# Nanobody substitutions against a predicted ester cyclase

The target is a predicted ester cyclase from Actinomycetes: MSNKTVARRILDEGFSQGNADVLDEVMSEDFVNHNAPPGMDTSREGVKSVILIERQGFPDLKVNIINEFEDGEYVIQHVELTGTHKGVVFGAEPTGRTISWNEIHIARVRDGRVSDHWACNDLHVLMMQLGKMAPPDTSAFRRAPAAS

The starting nanobody, numbered sequentially rather than by an antibody scheme: EVQLVESGGGVVQPGRSLRLSCAASGFDIKYLSMHWVRQAPGKGLEWIGNIYVLDKKNYNPSLKSLVTISRDDSTNTLYLQMNSLRAEDTAIYYCARNADYFLSPEDWLSALDYWGKGTLVTVSS

A model of the two together, with the target as the first chain:
């Protein structure tokens, strides 16, 4: 099983299908989530918690791979997540809105199991769609209107 | 409507134990981080600990040997067990909810979006 295939099972079976127990199969016992927020469990049990929380918040959660790369032990997954906000999650009471946001994940795969994970999440886009954050002030970056 | 209602406070002698309850409504406590916080007279807020998804628990290191947090998912109720109570444990005890797991724990106070009214525990002879 390729390193890409191992990493994909977390997204497909875990997050998109809600089978958190797949992590016992595809992640090592000494797995570390290096991007766990402070106070969250960094182990594979912590990732199971994230699956349960996000699927309770978005029962139709789906992870779509946009781009995927592999270099040695590392798999990089550029993904879009979509879901309908039906449960309290991310500090937001259910809005009923269908939302989408992007994430980039880096998984290190050793001996056929993911041993380490890093991520960057587009939390600003997520939080704006949940009504928890105002759009950023981008006026400093806007070009002047073109002369007619 | 989200509500948190603490109960079980009162006057208790030093060295005794006490169990506080927090009845939650309007959400399922199983999927959120639930916290106990206390405020002694004339003092700031002191974090006691939390319980999270899959029964993961964290405690203030100074209180870890004296307290146990638990929950009953079927009754949507959070508990705080306190043992070997001391006069310095006299405080108003609050339960609170954190629905936003992306915020830093150093900002735990700002992460708590709903609070109960509190229950007073007085430890005195």

All structures and effects on binding described here come from a prediction model, not from laboratory measurement.

## L32F

Would L32F, in CDR1, hurt how the nanobody sticks to the target?

Yes, it is predicted to hurt. Neither version can be placed reliably on the target, so contacts cannot explain why. The starting sequence remains the template, the best design so far, on which the next is built.

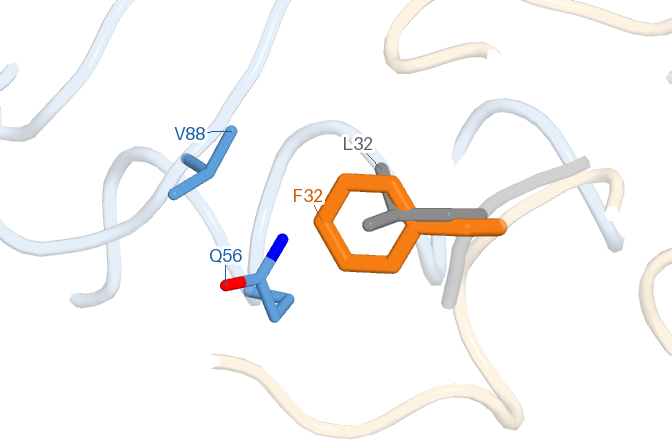
L32F near target Gln56 and Val88, with the old side chain in gray, the new one in orange and target residues in blue. In every panel, a dashed line is a polar contact in that particular model; some don't hold up in repeat predictions, and the text doesn't count them.

## Y31H

True or false: a design with Y31H in CDR1 would outperform the template?

False, it is expected to underperform. Histidine brings a smaller, more polar ring than tyrosine, but both complexes are too uncertain to tie the loss to a contact. Tyr31 stays.

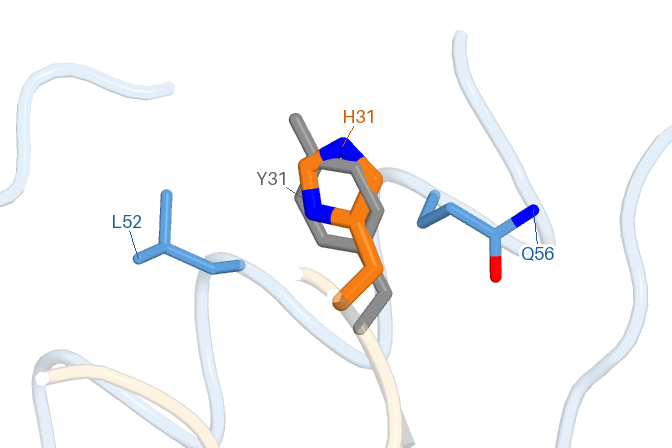
Y31H with target Leu52 and Gln56.

## A99V

What happens to binding if we go with A99V in CDR3?

Predicted binding gets weaker. Valine adds branched bulk next to the backbone, though with the nanobody's placement still unsettled, no contact accounts for the result. The template keeps Ala99.

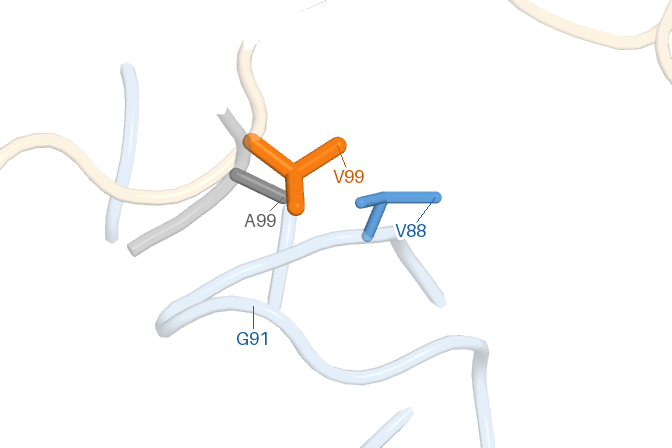
A99V with target Val88 and Gly91.

## L103V

Will the target be bound less tightly after L103V in CDR3?

No, far more tightly, according to the prediction. The nanobody now takes up a well-defined position on the target, where its Val103 only grazes Pro38 and Gly39 in a target loop.

So light a touch hardly explains so large a gain. The shorter side chain may let the rest of CDR3 settle against the surface. This design becomes the template.

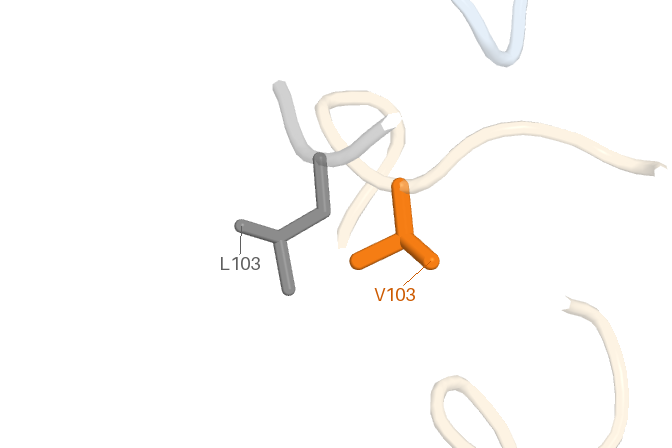
L103V, with no target residue close enough to be drawn.

## D100F

Is it true, as my colleague thinks, that the design with D100F in CDR3 binds more poorly than the template?

Yes, the prediction agrees with your colleague. Both aspartate and phenylalanine rest against target Phe90 and Gly91, but the neighbors suffer. Binder Ala99 loses its backbone hydrogen bond to Phe90, and binder Phe102 loses contact with target Phe90 and Leu123. The added ring seems to disturb the fit of the loop around it, and Asp100 is retained.

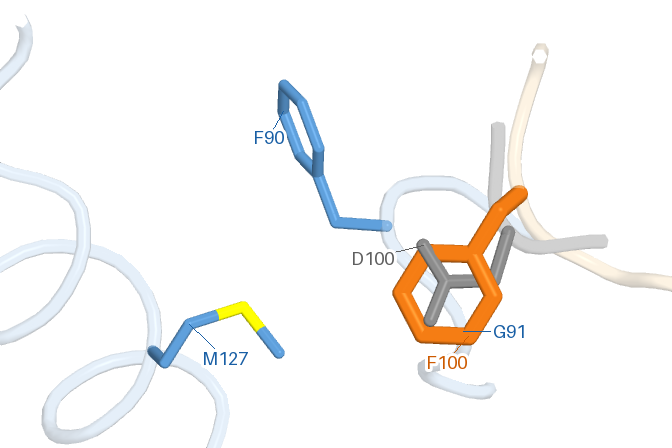
D100F with target Phe90, Gly91 and Met127.

## L32F alongside Val103

Can you tell me plainly whether L32F helps or harms, now that the template carries Val103?

It harms predicted binding severely. Binder Leu32 lies against Val88 in a target loop, and with phenylalanine the complex loses its clear arrangement. The substitution fares worse on both templates, which suggests that a rigid aromatic ring fits here less well than leucine. Leu32 stays.

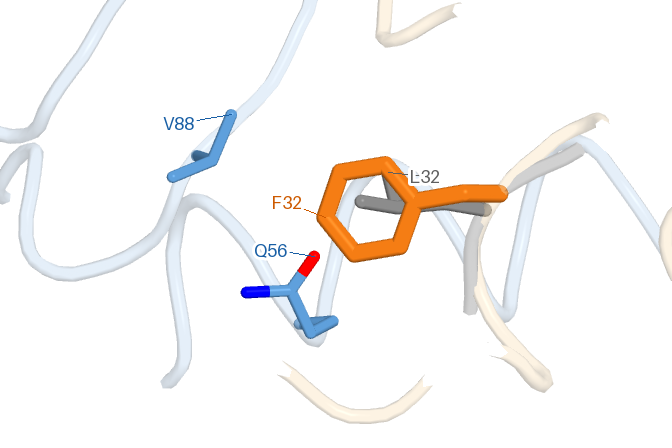
L32F in the Val103 design, with target Gln56 and Val88.

## A99K

Would A99K in CDR3 weaken the nanobody's hold on the target?

Yes, it is predicted to weaken it greatly. The backbone of binder Ala99 hydrogen-bonds to the backbone of target Phe90 and Gly91, whereas the lysine design has no dependable placement. Such close pairing probably leaves little room for a long, charged side chain, and crowding could also explain the earlier valine result. The template is unchanged.

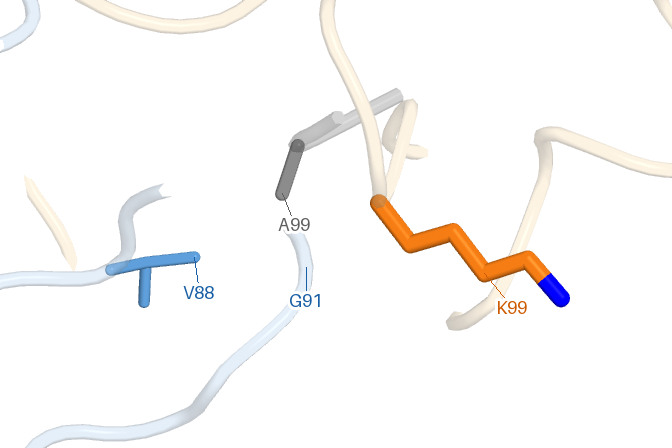
A99K with target Val88 and Gly91.

## Y52W

True or false: Y52W, in CDR2, would make a better binder than the template?

True, it is computed to bind better. Binder Tyr52 only brushes target Met40, while tryptophan settles against both Met40 and the helix residue Ile53. Its broader ring likely covers this hydrophobic patch more fully, outweighing a lost contact between binder Tyr101 and target Val50. Trp52 joins Val103 in the template.

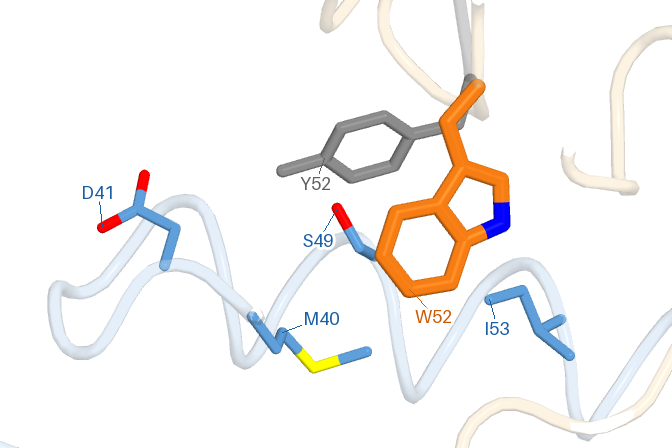
Y52W with target Met40, Asp41, Ser49 and Ile53.

## R97K

What happens to binding with R97K, at the base of CDR3?

Modelled binding gets much weaker. Binder Arg97 forms a salt bridge with target Glu93, and with lysine the complex becomes uncertain. Positive charge alone appears insufficient, perhaps because lysine lacks arginine's reach and its flat, hydrogen-bonding guanidinium group. Arg97 is kept.

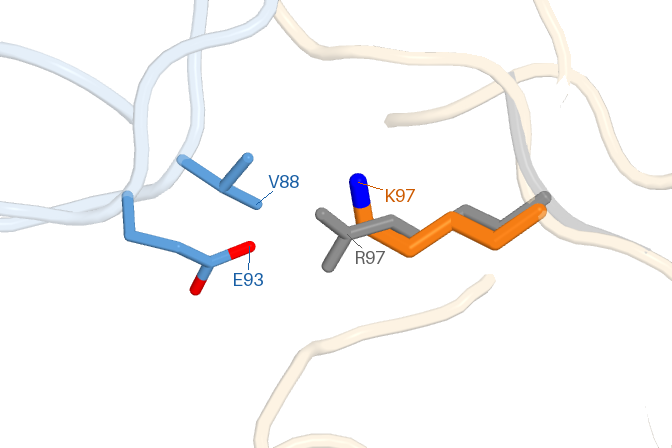
R97K laid onto the template's pose, with target Val88 and Glu93.

## R97N

Will the target be held less tightly after R97N?

Yes, it is expected to be held far less tightly. Asparagine is short and neutral, so it cannot replace the salt bridge to target Glu93, and no reliable complex emerges. Together with the lysine result, this suggests that the position needs both the charge and the shape of arginine, which stays.

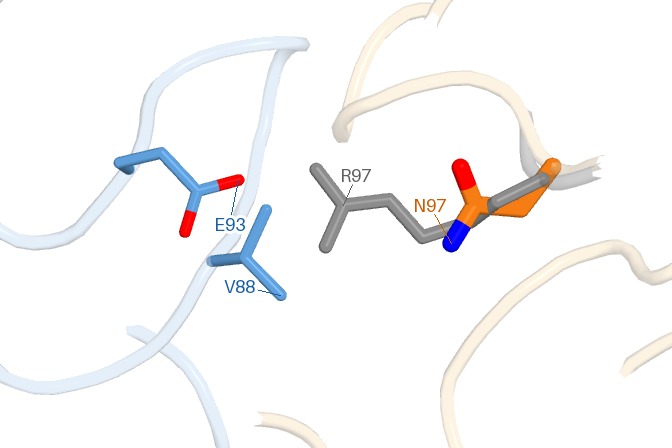
R97N laid onto the template's pose, with target Val88 and Glu93.

## Y31T

My colleague thinks Y31T in CDR1 gives a poorer binder than the template. Do you agree?

Yes, a far poorer one in the prediction. Binder Tyr31 leans on Leu52 and Gln56 of a target helix, while the threonine design cannot be positioned with any certainty. Since histidine also falls short on the starting sequence, the full tyrosine ring may be needed to cover this surface. Tyr31 remains.

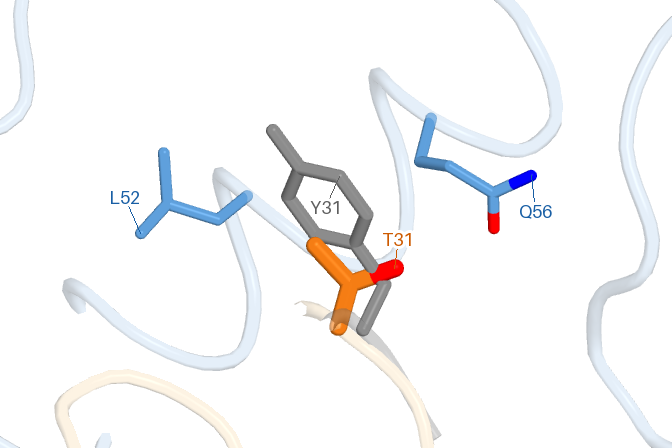
Y31T with target Leu52 and Gln56.

## A99F

In plain terms, does A99F in CDR3 help or harm?

It does great harm to computed binding. Phenylalanine touches target Gly91, but the backbone hydrogen bonds to Phe90 and Gly91 are gone, and binder Asp100 loses contact with Phe90. Valine, lysine and phenylalanine differ in chemistry yet are all larger than alanine, so size is the likely problem. The template keeps Ala99.

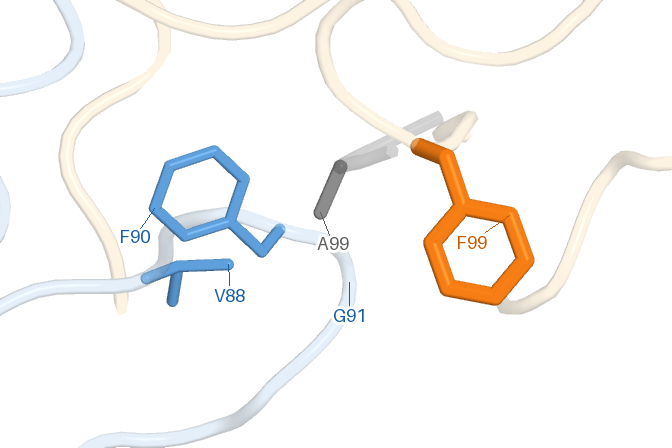
A99F with target Val88, Phe90 and Gly91.

## L32G

Would L32G in CDR1 hurt binding?

Yes, it is predicted to hurt badly. Glycine removes the side chain that meets target Val88 and may loosen the loop, and the nanobody no longer has a clear position. With both glycine and phenylalanine doing worse, a medium-sized aliphatic residue seems to suit this spot. Leu32 is retained.

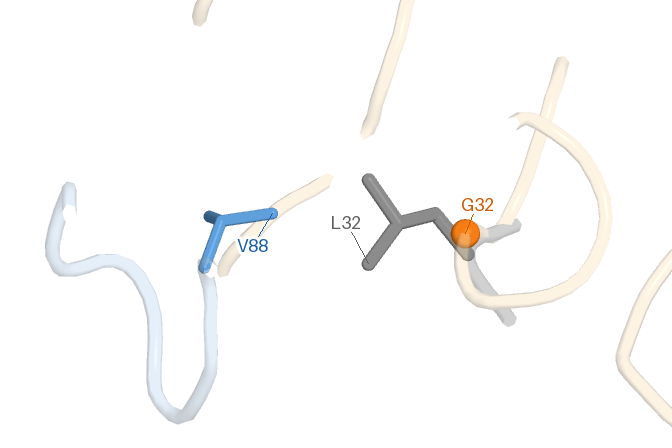
L32G laid onto the template's pose, with target Val88.

## Y101V

True or false: the design with Y101V in CDR3 would outperform the template?

False, it is modelled to fall far behind. Binder Tyr101 nestles among target Pro37, Met40, Ile53 and Phe90 and hydrogen-bonds to Glu54. The valine design yields no trustworthy complex, presumably because valine has neither a ring to fill that space nor a hydroxyl for the acid. Tyr101 stays.

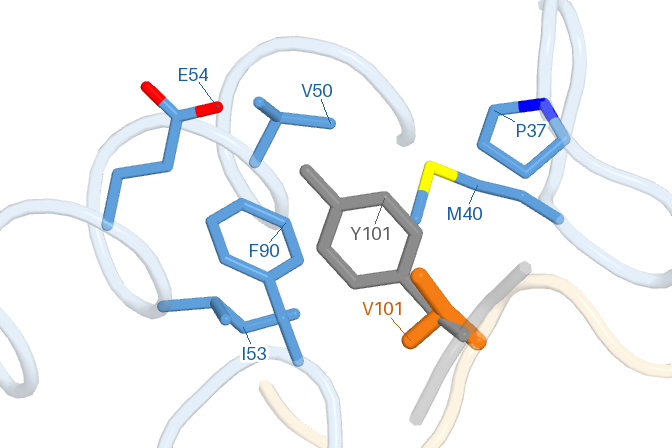
Y101V with target Pro37, Met40, Val50, Ile53, Glu54 and Phe90.

## S104P

What happens to binding if we choose S104P in CDR3?

It is predicted to improve. Binder Ser104 scarcely reaches target Pro38, whereas proline sits against it. The ring offers a nonpolar surface to a nonpolar partner, and its restricted backbone may also steady the loop. Pro104 is carried into the template with Trp52 and Val103.

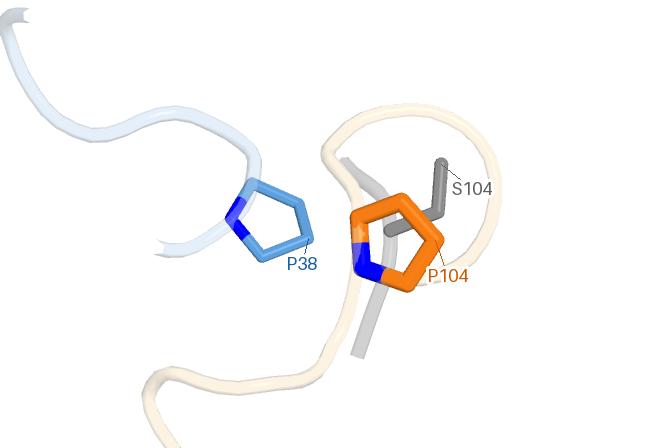
S104P with target Pro38.

## F102Y

Will the target be bound less tightly after F102Y in CDR3?

Yes, predicted binding is far weaker. Binder Phe102 tucks against target Phe90, Leu123 and Met127, and with tyrosine the arrangement of the complex is unresolved. The added hydroxyl probably crowds this hydrophobic site or is buried without a hydrogen-bond partner. Phe102 is kept.

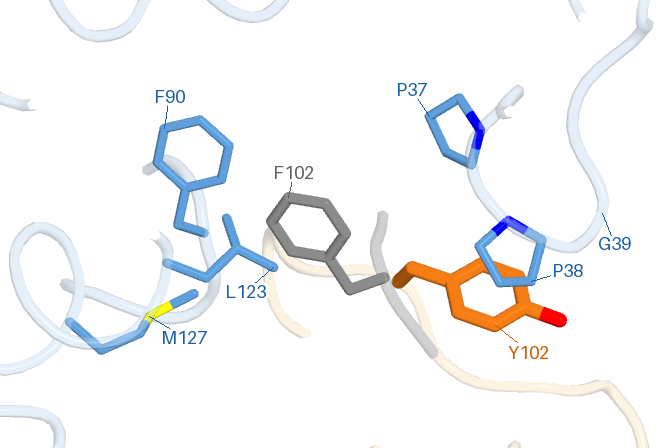
F102Y laid onto the template's pose, with target Pro37, Pro38, Gly39, Phe90, Leu123 and Met127.

## Y52W/L103V/S104P

Which design comes out best overall?

Y52W/L103V/S104P, which is predicted to bind far better than the start and forms a well-defined modelled interface: EVQLVESGGGVVQPGRSLRLSCAASGFDIKYLSMHWVRQAPGKGLEWIGNIWVLDKKNYNPSLKSLVTISRDDSTNTLYLQMNSLRAEDTAIYYCARNADYFVPPEDWLSALDYWGKGTLVTVSS

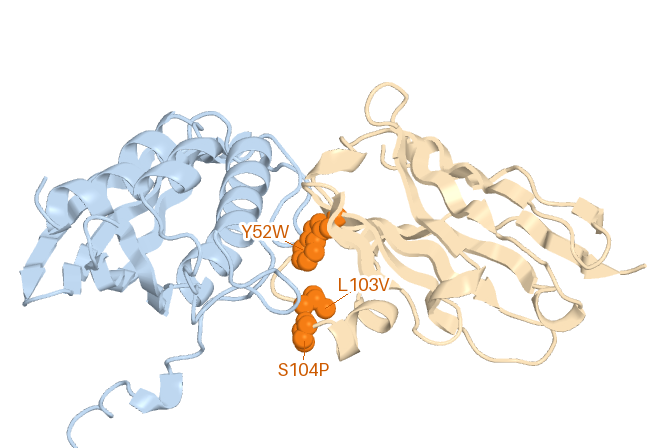
The whole final complex, with the target in pale blue, the binder in pale orange and the Y52W/L103V/S104P side chains as orange spheres.

## What does this target want from a binder?

The predictions favor an interface centered on CDR3. Binder Arg97 pairs with target Glu93, while a small Ala99 and its neighbor Asp100 lie along target Phe90. Binder Tyr101 combines hydrophobic contact with a hydrogen bond to target Glu54, and Phe102 gives target Phe90, Leu123 and Met127 a wholly nonpolar ring. Near target Pro38, valine is favored over leucine at binder position 103, and proline over serine at 104.

In the other loops, they favor binder Tyr31 against target Leu52 and Gln56, a medium-sized Leu32 against target Val88, and a broad Trp52 against target Met40. Binder Val53 and Leu54 also meet the target helix, and Lys56 forms a salt bridge with target Asp41, but no substitution tests these positions.

The predictions disfavor extra bulk at binder position 99, phenylalanine at 32 or 100, glycine at 32, and smaller replacements for Tyr31 or Tyr101. Even the conservative-looking R97K and F102Y carry large predicted costs, so a side chain of the same general class may not be enough.